Editing an antibody Fv against a Solanoideae reverse transcriptase zinc-binding domain-containing protein

The starting design was an antibody Fv modelled against a reverse transcriptase zinc-binding domain-containing protein from Solanoideae, possibly a single domain of it.

Starting design: VH: QVQLVQSGAEVKKPGASVKVSCKASGYSSTSGRMHWVRQAPGQGLEWMGWISFSSGYTNYAQKFQGRVTMTRDTSISTAYMELSRLRSDDTAVYYCARFPPPDEIDVPNSFLYWGQGTLVTVSS VL: DIQMTQSPSSLSASVGDRVTITCRASQSIDDELNWYQQKPGKAPKLLIYAASYLASGVPSRFSGSGSGTDFTLTISSLQPEDFATYYCQQNAGGTYTFGQGTKVEIK

Target: MISNTARPKAVFIMWLQLQLQDKLLTKDRLLKWESKVEPQCMLCQNEDETRDHLFVKCAYTRRLWVGLATWMQMSYDIGGNWQHHLAWVLKNAKEKTIRAQIFKIVYAEAVYALWIERNQRVFEQRTNGVDRIIRTIAFICNVRASSKTSPLVQSWLV

Here is the predicted structure of the unmutated complex.
């Protein structure tokens, strides 16, 4: 039940490549060629959707990062911009430690969960709160834990 | 501190238009949405729509589509709501309201900040 | 649009009473529900956000519960300053509809 540790690394690398290339079809990119797109961020419902907003500046997303950071016993700068966020990601992912390995898994799952939640709100009118997403990620991390990572993940309070 | 200050009371005749203003302070002039909510005498709250300060994009409640126009001027942090072809049942107090700014993450998706209200009376 | 139905439309109660107000959404809204208090001549005041969380400065006698379609605002021991009209409001459907209100009056 623990064989998928390579997938989170590959997903994280692919996600980073997509962000560096700004390839996600956020509403601001769609509006550059179609004026009918409603620009609202469906997560926070208070700002227009951009890549930077959706993943970093949105109040909903900031709650998710703070909650996940707290769960992993790390700090997170709520007031940071895209560059501060990327610096935080690189700081916590760059080493070959067990903690950095877990961080990469959690980060990839969080990015995916945000995009899925955004799509569900936009296209299917289904919503989940931040706390539900955190619990789901914690569950996934426990199910996917290897023998080296499991003791650390199990030591964290949710 | 977020503060919303609205224009003064208005008396209008049926068929006219009214334009109510709402000036925001303590909130970025290019961030967030301004919502408009009205309340007829003795009646409940009725959401009318919102305008985005950054893009000027609007979303109107279906009941008001075709009669309401929302605009904003980011240089003075002010939003406007104009209601046309007024009827006597448009007599109401009109409120502007906002969600907290993005850095106030503890109270999401709620009308925490309200203007003082603007009475619009439509009478012949 | 998502319809919000409050019950009751009005009630009379005495100081110290436990008061319960319900709100039903026409479709599931998860926890995307807020409660407001409004006194005559005043703008509404946020009491509860995300179905169950107290806004800053709101007394602990107020509580909210529910998820999905059925929600409850409870005042555990009614105080003189609690005589007001209460509204639920949803954020889930891209619109921001309110319940019709519940007026709490002194008996």
């Amino acid at each position: 039940m623990i064989s998928n540790t390579a997938r989170p690394k590959a997903v994280f690398i692919m996600w980073l490549q997509l962000q560096l290339q700004d390839k996600l079809l956020t509403k601001d990119r769609l509006l550059k060629w179609e004026s009918k797109v409603e620009p609202q961020c469906m997560l926070c419902q208070n700002e227009d959707e951009t890549r930077d907003h959706l993943f970093v500046k949105c109040a909903y997303t900031r709650r998710l990062w703070v909650g996940l950071a707290t769960w992993m016993q790390m700090s997170y700068d709520i007031g940071g911009n895209w560059q501060h966020h990327l610096a935080w990601v690189l700081k916590n992912a760059k080493e070959k430690t067990i903690r950095a390995q877990i961080f990469k898994i959690v980060y990839a799952e969080a990015v995916y969960a945000l995009w899925i939640e955004r799509n569900q709100r936009v296209f299917e009118q289904r919503t989940n709160g931040v706390d539900r997403i955190i619990r789901t990620i914690a569950f996934i991390c426990n199910v996917r834990a290897s023998s080296k990572t499991s003791p650390l993940v199990q030591s964290w309070l949710v | 501190q977020v503060q919303l200050v609205q224009s003064g009371a208005e008396v209008k005749k049926p068929g006219a238009s009214v334009k109510v203003s709402c000036k925001a302070s303590g909130y970025s002039s290019t961030s967030g949405r301004m919502h408009w909510v009205r309340q007829a005498p003795g009646q409940g709250l009725e959401w009318m729509g919102w305008i985005s300060f950054s893009s000027g994009y609007t979303n109107y409640a279906q009941k008001f589509q075709g009669r309401v126009t929302m605009t904003r001027d980011t240089s003075i942090s002010t939003a406007y709501m104009e209601l046309s072809r007024l009827r006597s049942d448009d007599t109401a107090v009109y409120y502007c309201a906002r969600f907290p700014p993005p850095d106030e993450i503890d109270v999401p998706n709620s009308f925490l900040y309200w203007g003082q209200g603007t009475l619009v009376t439509v009478s012949s | 649009d998502i319809q919000m139905t409050q019950s009751p439309s009005s009630l009379s109660a005495s100081v110290g009473d436990r008061v319960t107000i319900t709100c039903r959404a026409s479709q599931s809204i998860d926890d995307e529900l807020n409660w407001y208090q409004q006194k005559p001549g005043k703008a509404p005041k946020l009491l509860i956000y995300a179905a169950s969380y107290l806004a800053s400065g709101v007394p602990s006698r107020f509580s909210g519960s529910g998820s999905g379609t059925d929600f409850t605002l409870t005042i555990s021991s009614l105080q003189p300053e609690d005589f007001a009209t209460y509204y639920c409001q949803q954020n889930a459907g891209g619109t921001y509809t309110f319940g019709q209100g519940t007026k709490v009056e002194i008996k």

All structures and outcomes here were computed, not measured in an experiment. Numbering is sequential along each chain and follows no antibody scheme.

The Fv gripped the target loop from Pro39 to Asp48. Heavy-chain loops surrounded target Asn46, Glu47 and Asp48, and CDR-H3 reached the helix carrying target Ala59 and Arg63. Light-chain residues hydrogen-bonded to target Gln45 and formed salt bridges with target Arg121 and Arg132.

Step 1 made light-chain Gly94Glu, at a glycine with no lasting target contact. The edit was expected to reduce affinity. The variant could not be placed reliably, so no contacts explain the loss, although CDR-L3 may need glycine's flexibility.

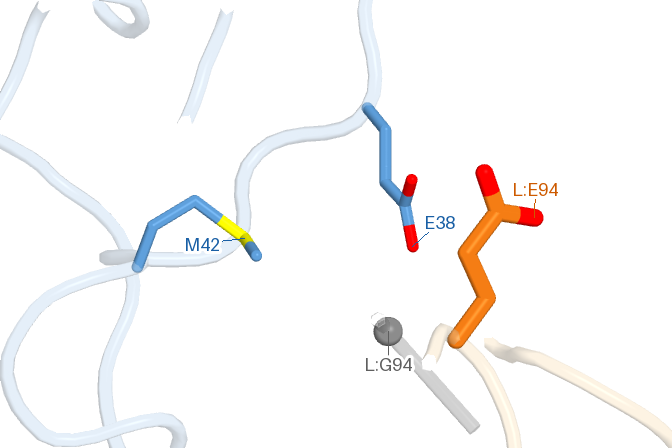
Light-chain Gly94Glu near target Glu38 and Met42, with the old residue gray, the new one orange and the target's residues blue. Throughout, dashed lines are the polar contacts of just the one model drawn; only those that persist from model to model count as bonds in the text.

Step 2 combined heavy-chain Ser52Leu + Phe99Met with light-chain Ile29Leu. The serine had hydrogen-bonded to target Asp48, the phenylalanine lay against target Gln45 and Asn46, and the isoleucine grazed target Thr127. The modelled interface deteriorated sharply. No dependable binding mode emerged; leucine's inability to replace the serine's hydrogen bond is one possible cause.

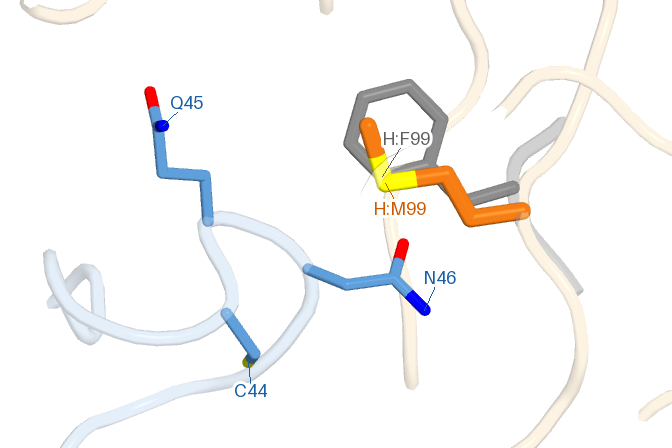
Heavy-chain Phe99Met beside target Cys44, Gln45 and Asn46.

Step 3 paired heavy-chain Asn109Leu, where asparagine rested on target Cys44, with light-chain Tyr96Asn, where tyrosine hydrogen-bonded to target Gln40 and Gln45. The pair was predicted to destabilize the complex greatly. Its geometry was uncertain, but asparagine is probably too short to reach the tyrosine's partners.

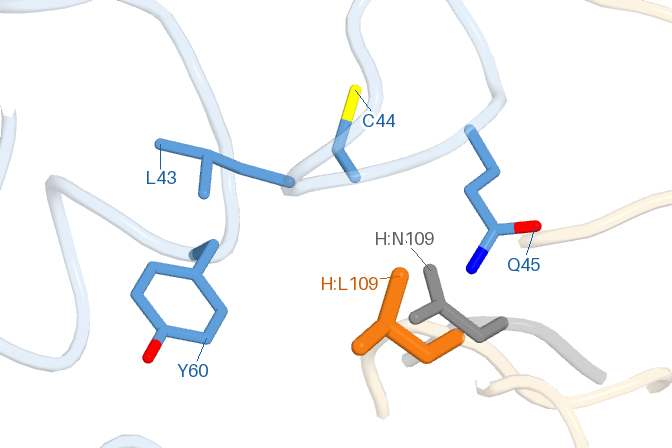
Heavy-chain Asn109Leu with target Cys44, Gln45 and Tyr60.

Step 4 made heavy-chain Tyr57Asp + light-chain Tyr53Leu. The first tyrosine had covered target Glu38 and Pro39, and the second hydrogen-bonded to target Asp131. Affinity was expected to fall. No trustworthy structure resulted, though losing either ring, or placing an acid near target Glu38, could have contributed.

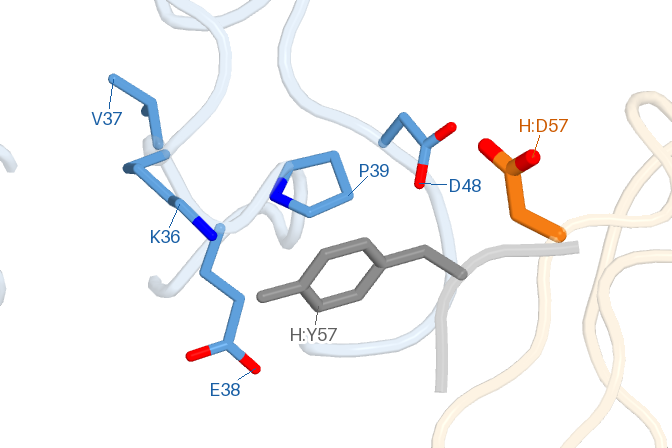
Heavy-chain Tyr57Asp near target Glu38, Pro39 and Asp48.

Step 5 tried heavy-chain Tyr57Thr + Phe99Tyr + Pro102Leu, whose original residues lay along the target loop at Glu38 and Pro39, Gln45 and Asn46, and Glu47, respectively. The modelled interface deteriorated severely. With the Fv's position unresolved, no single edit could be blamed.

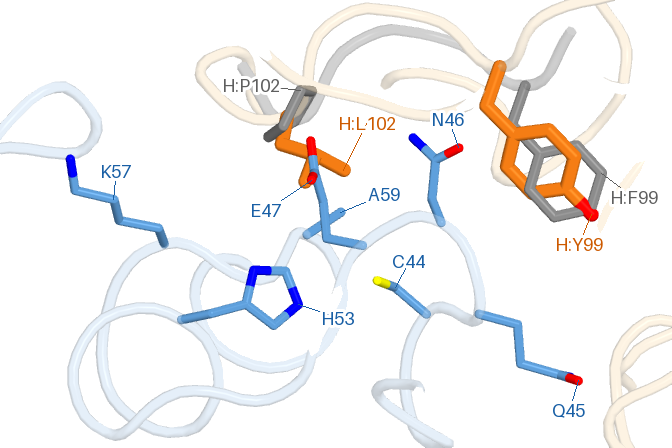
Heavy-chain Phe99Tyr + Pro102Leu with target Gln45, Asn46, Glu47 and Ala59.

Step 6 introduced heavy-chain Gly32Asp + light-chain Asp30Lys. The glycine backbone had hydrogen-bonded to target Glu47, and the aspartate paired with target Arg132. A large reduction in affinity was expected. Placement was unreliable, but each edit would put like charges together, making repulsion plausible.

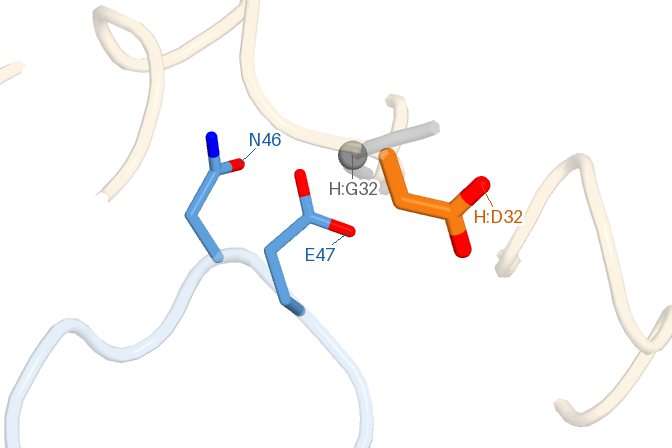
Heavy-chain Gly32Asp laid onto the earlier design's pose, beside target Asn46 and Glu47.

Step 7 made heavy-chain Arg33Asn. The arginine had stretched across target Gln40, Asn46 and Glu47, hydrogen-bonding to the loop backbone and forming a salt bridge with target Asp48. The edit was predicted to stabilize the complex, and this variant replaced the start as the best design so far. The asparagine bonded to the backbone of target Gln45 and kept contact with target Asn46. A smaller residue may let the loop settle more comfortably, outweighing the lost salt bridge.

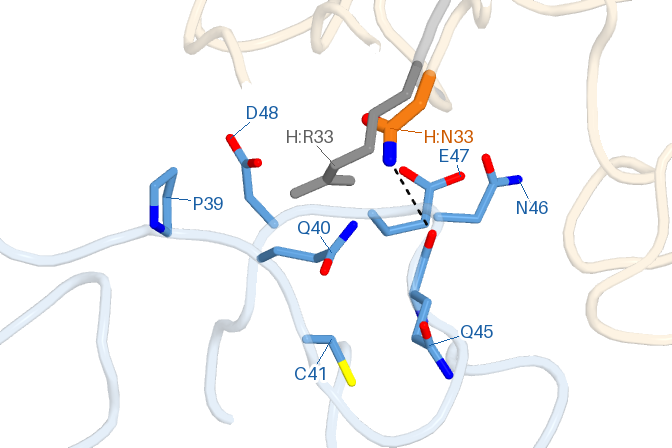
Heavy-chain Arg33Asn with target Gln40 and Gln45 through Asp48.

Step 8 tried light-chain Asp30Leu + Tyr53Phe. The aspartate had engaged target Arg132 and the Gly129 backbone, while the tyrosine bonded to target Asp131. Predicted affinity was essentially unchanged, and neither edit was kept. Leucine leaned on target Arg126 and Thr127, phenylalanine made no persistent contact, and light-chain Tyr96 gained a hydrogen bond to target Gln40. These gains may have offset the lost polar contacts.

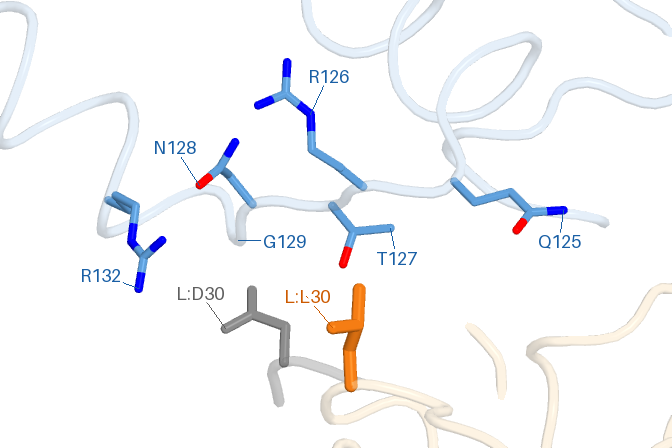
Light-chain Asp30Leu near target Arg126, Thr127, Gly129 and Arg132.

Step 9 joined heavy-chain Ser31Pro + Tyr57Trp to light-chain Asp31Lys. The serine had bonded to target Glu47, the tyrosine covered target Glu38 and Pro39, and the aspartate brushed target Gly129. The modelled interface deteriorated. Tryptophan spread over target Lys36 through Pro39, but proline lost the serine's bond and lysine found no partner. Heavy-chain Tyr27 and light-chain Asp30 also lost polar contacts, perhaps costing more than the larger ring supplied.

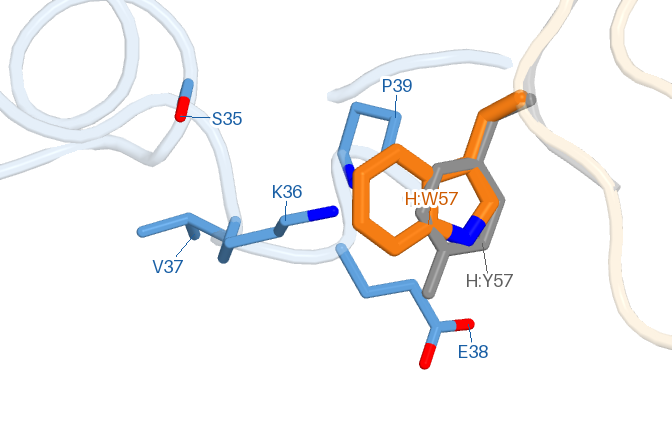
Heavy-chain Tyr57Trp alongside target Lys36 through Pro39.

Step 10 made light-chain Asn91Ile, at a residue whose backbone hydrogen-bonded to target Gln45. The modelled interface held about level, and the edit was left out. Isoleucine made the same bond, suggesting that the main chain matters most here.

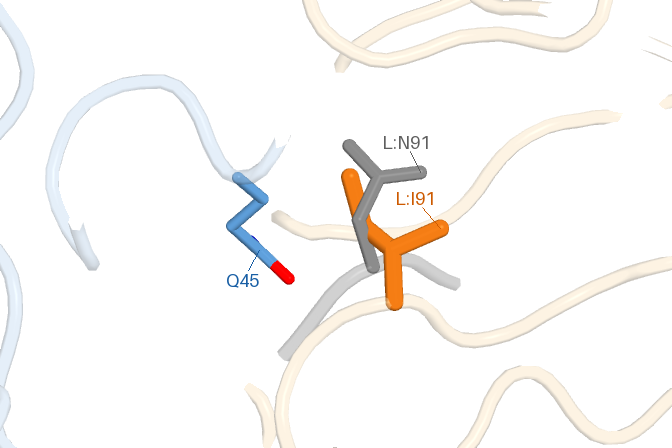
Light-chain Asn91Ile beside target Gln45.

Step 11 introduced heavy-chain Asp103Thr + Pro108Phe. The aspartate had skimmed target Arg62, and the proline rested on target Arg63. The pair was expected to enhance affinity and was carried forward. Threonine made only light contacts, while phenylalanine covered target Ala59, Tyr60 and Arg63. Heavy-chain Pro102 shifted from target Glu47 to Ala59, and heavy-chain Ser31 and Pro100 lost hydrogen bonds. Broader packing on the helix probably helped, though neither edit was tested alone.

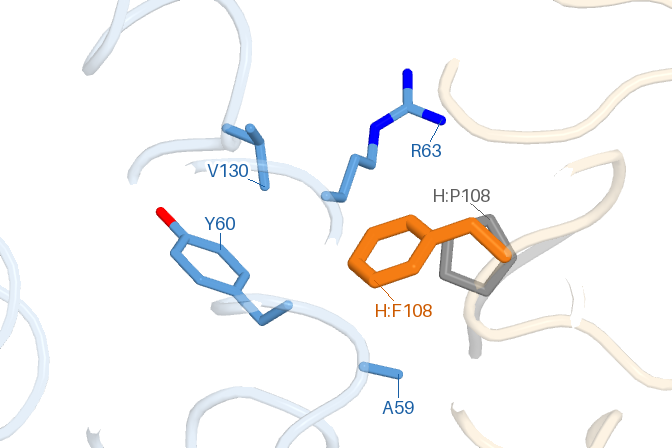
Heavy-chain Pro108Phe with target Ala59, Tyr60, Arg63 and Val130.

Step 12 made light-chain Tyr53Thr. By then the tyrosine lay against target Arg63 and Asp131, hydrogen-bonding to the latter. The edit was predicted to destabilize the complex. Threonine had no consistent target contact, presumably because it lacked the ring's reach.

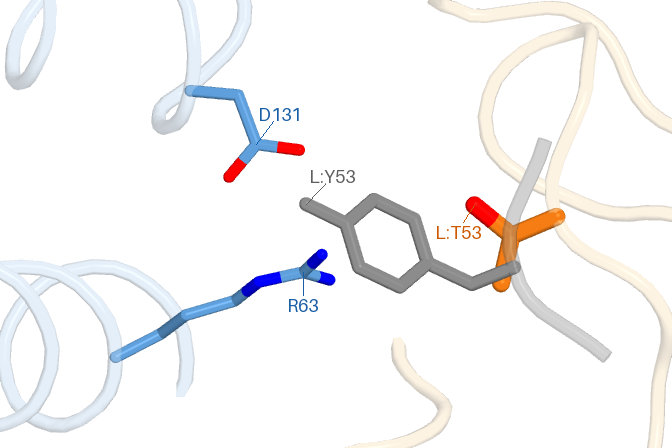
Light-chain Tyr53Thr near target Arg63 and Asp131.

Step 13 combined heavy-chain Tyr27Ser + Asn33Gly with light-chain Gly93Ala. The tyrosine and asparagine had bonded to target Asn46, the asparagine also to the target Gln45 backbone, and the glycine grazed target Thr127. The modelled interface improved, and all three edits entered the best design so far. Serine lost contact, but heavy-chain Gly33 bonded backbone to backbone with target Asn46, which heavy-chain His35 and Trp50 now also reached. The alanine backbone bonded to target Gln45, while light-chain Tyr96 lost contacts there. Removing the side chain at position 33 may have let the loop sit deeper, although its share cannot be separated.

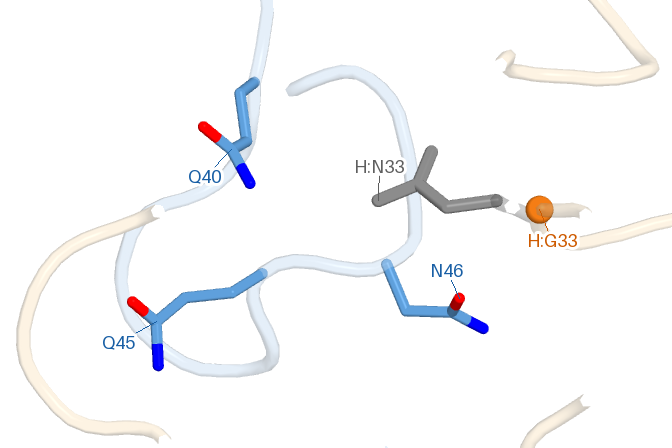
Heavy-chain Asn33Gly with target Gln40, Gln45 and Asn46.

Step 14 tried heavy-chain Pro102Tyr, where proline sat against target Ala59. This was expected to reduce affinity. Tyrosine lay on target Lys57 and Arg62 instead, and light-chain Ala93 lost its bond to target Gln45. Proline may hold CDR-H3 in a shape that suits the wider interface.

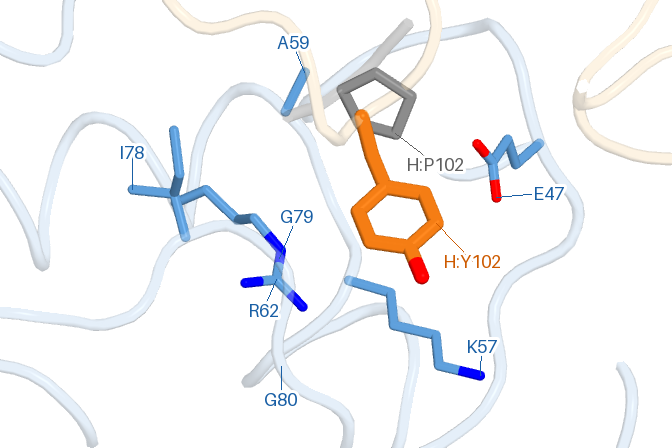
Heavy-chain Pro102Tyr near target Lys57, Ala59 and Arg62.

Step 15 made heavy-chain Gly33Arg with light-chain Asp31Glu + Glu32Met. The glycine had bonded to target Asn46, the aspartate sat near the like-charged target Asp131, and the glutamate paired with target Arg121. Strong destabilization of the complex was predicted. New salt bridges formed, including one to target Arg135, but methionine could only lean on target Arg121. Target Asn46 lost its backbone-to-backbone bond and its contacts with heavy-chain His35 and Trp50, consistent with crowding by arginine.

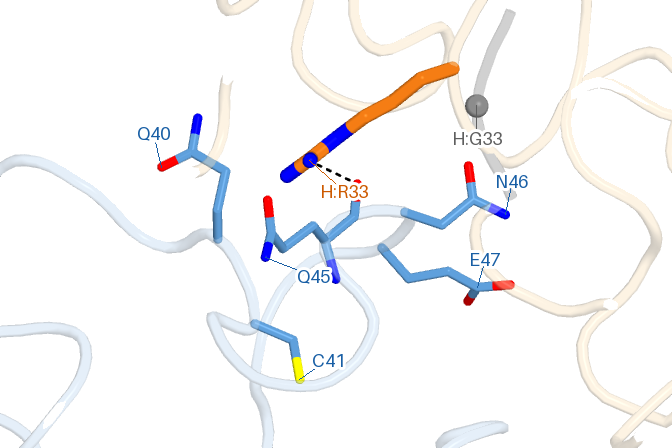
Heavy-chain Gly33Arg with target Gln40, Gln45 and Asn46.

Step 16 made light-chain Asp31Arg, reversing the charge beside target Asp131. The modelled interface deteriorated. Arginine found no stable partner, and neighbouring light-chain Glu32 lost its salt bridge to target Arg121, which may have outweighed any relief of repulsion.

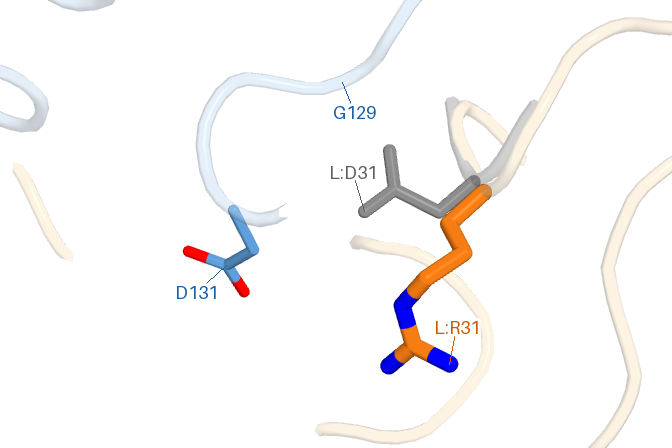
Light-chain Asp31Arg near target Gly129 and Asp131.

Step 17 combined heavy-chain Pro102Asp + Asn109Phe with light-chain Thr95Arg. The old residues had touched target Ala59, Cys44 and, faintly, Gln45, respectively. Together the edits were expected to reduce affinity substantially. Aspartate gained a salt bridge to target Arg62 and phenylalanine reached target Ala59 and Tyr60, while light-chain Ala93 lost its bond to target Gln45. These contacts do not explain so large a loss.

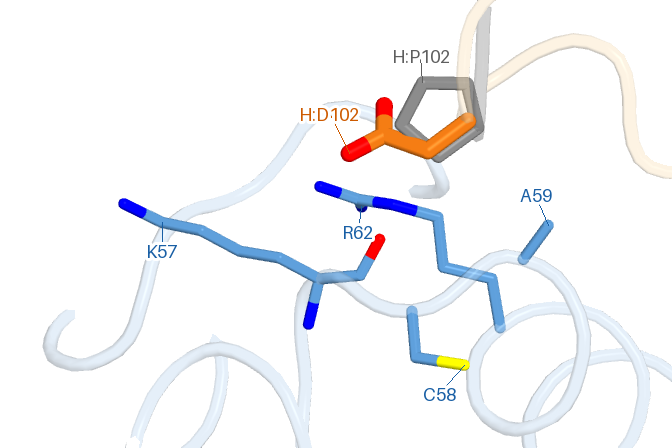
Heavy-chain Pro102Asp with target Lys57, Ala59 and Arg62.

The best design overall came from step 13, with a confidently modelled interface and predicted affinity far above the start. It carried heavy-chain Tyr27Ser + Arg33Gly + Asp103Thr + Pro108Phe and light-chain Gly93Ala.

Final design: VH: QVQLVQSGAEVKKPGASVKVSCKASGSSSTSGGMHWVRQAPGQGLEWMGWISFSSGYTNYAQKFQGRVTMTRDTSISTAYMELSRLRSDDTAVYYCARFPPPTEIDVFNSFLYWGQGTLVTVSS VL: DIQMTQSPSSLSASVGDRVTITCRASQSIDDELNWYQQKPGKAPKLLIYAASYLASGVPSRFSGSGSGTDFTLTISSLQPEDFATYYCQQNAAGTYTFGQGTKVEIK

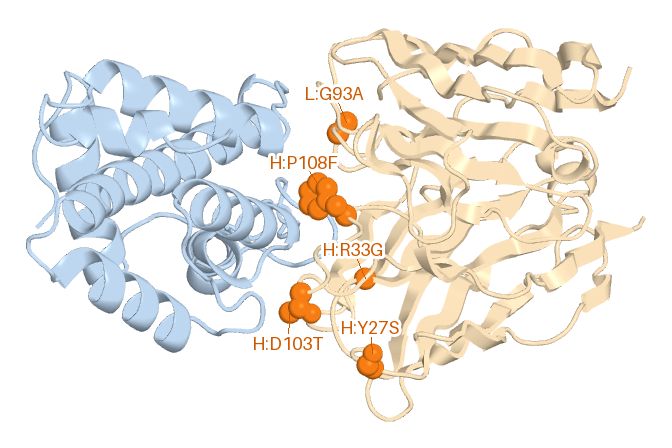
The final complex, with the target pale blue, the binder pale orange and side chains that differ from the start as orange spheres.

The predictions favor a binder that makes room for target Gln45 and Asn46 and holds them with backbone hydrogen bonds. That means a small residue at heavy-chain 33, accompanied in the best design by heavy-chain His35, Trp50 and Phe99, and compact residues at light-chain 93 and 94. Heavy-chain serines 52, 54 and 55 supply hydroxyls to target Asp48. Against the target helix, the favored combination has proline at heavy-chain 102, threonine at 103 and phenylalanine at 108. On the light-chain side, the predictions favor an aromatic ring at 53 and an acid at 32 facing target Arg121, while 30 and 91 appear to tolerate aliphatic residues.

Single edits argue against arginine at heavy-chain 33 or light-chain 31, tyrosine at heavy-chain 102, threonine at light-chain 53 and glutamate at light-chain 94. Replacing heavy-chain Gly32, Tyr57, Phe99 or Asn109 was also disfavored, though only tested in combinations. Extra salt bridges or wider packing did not raise predicted affinity in themselves, and the fit around the target's central loop appeared to matter more.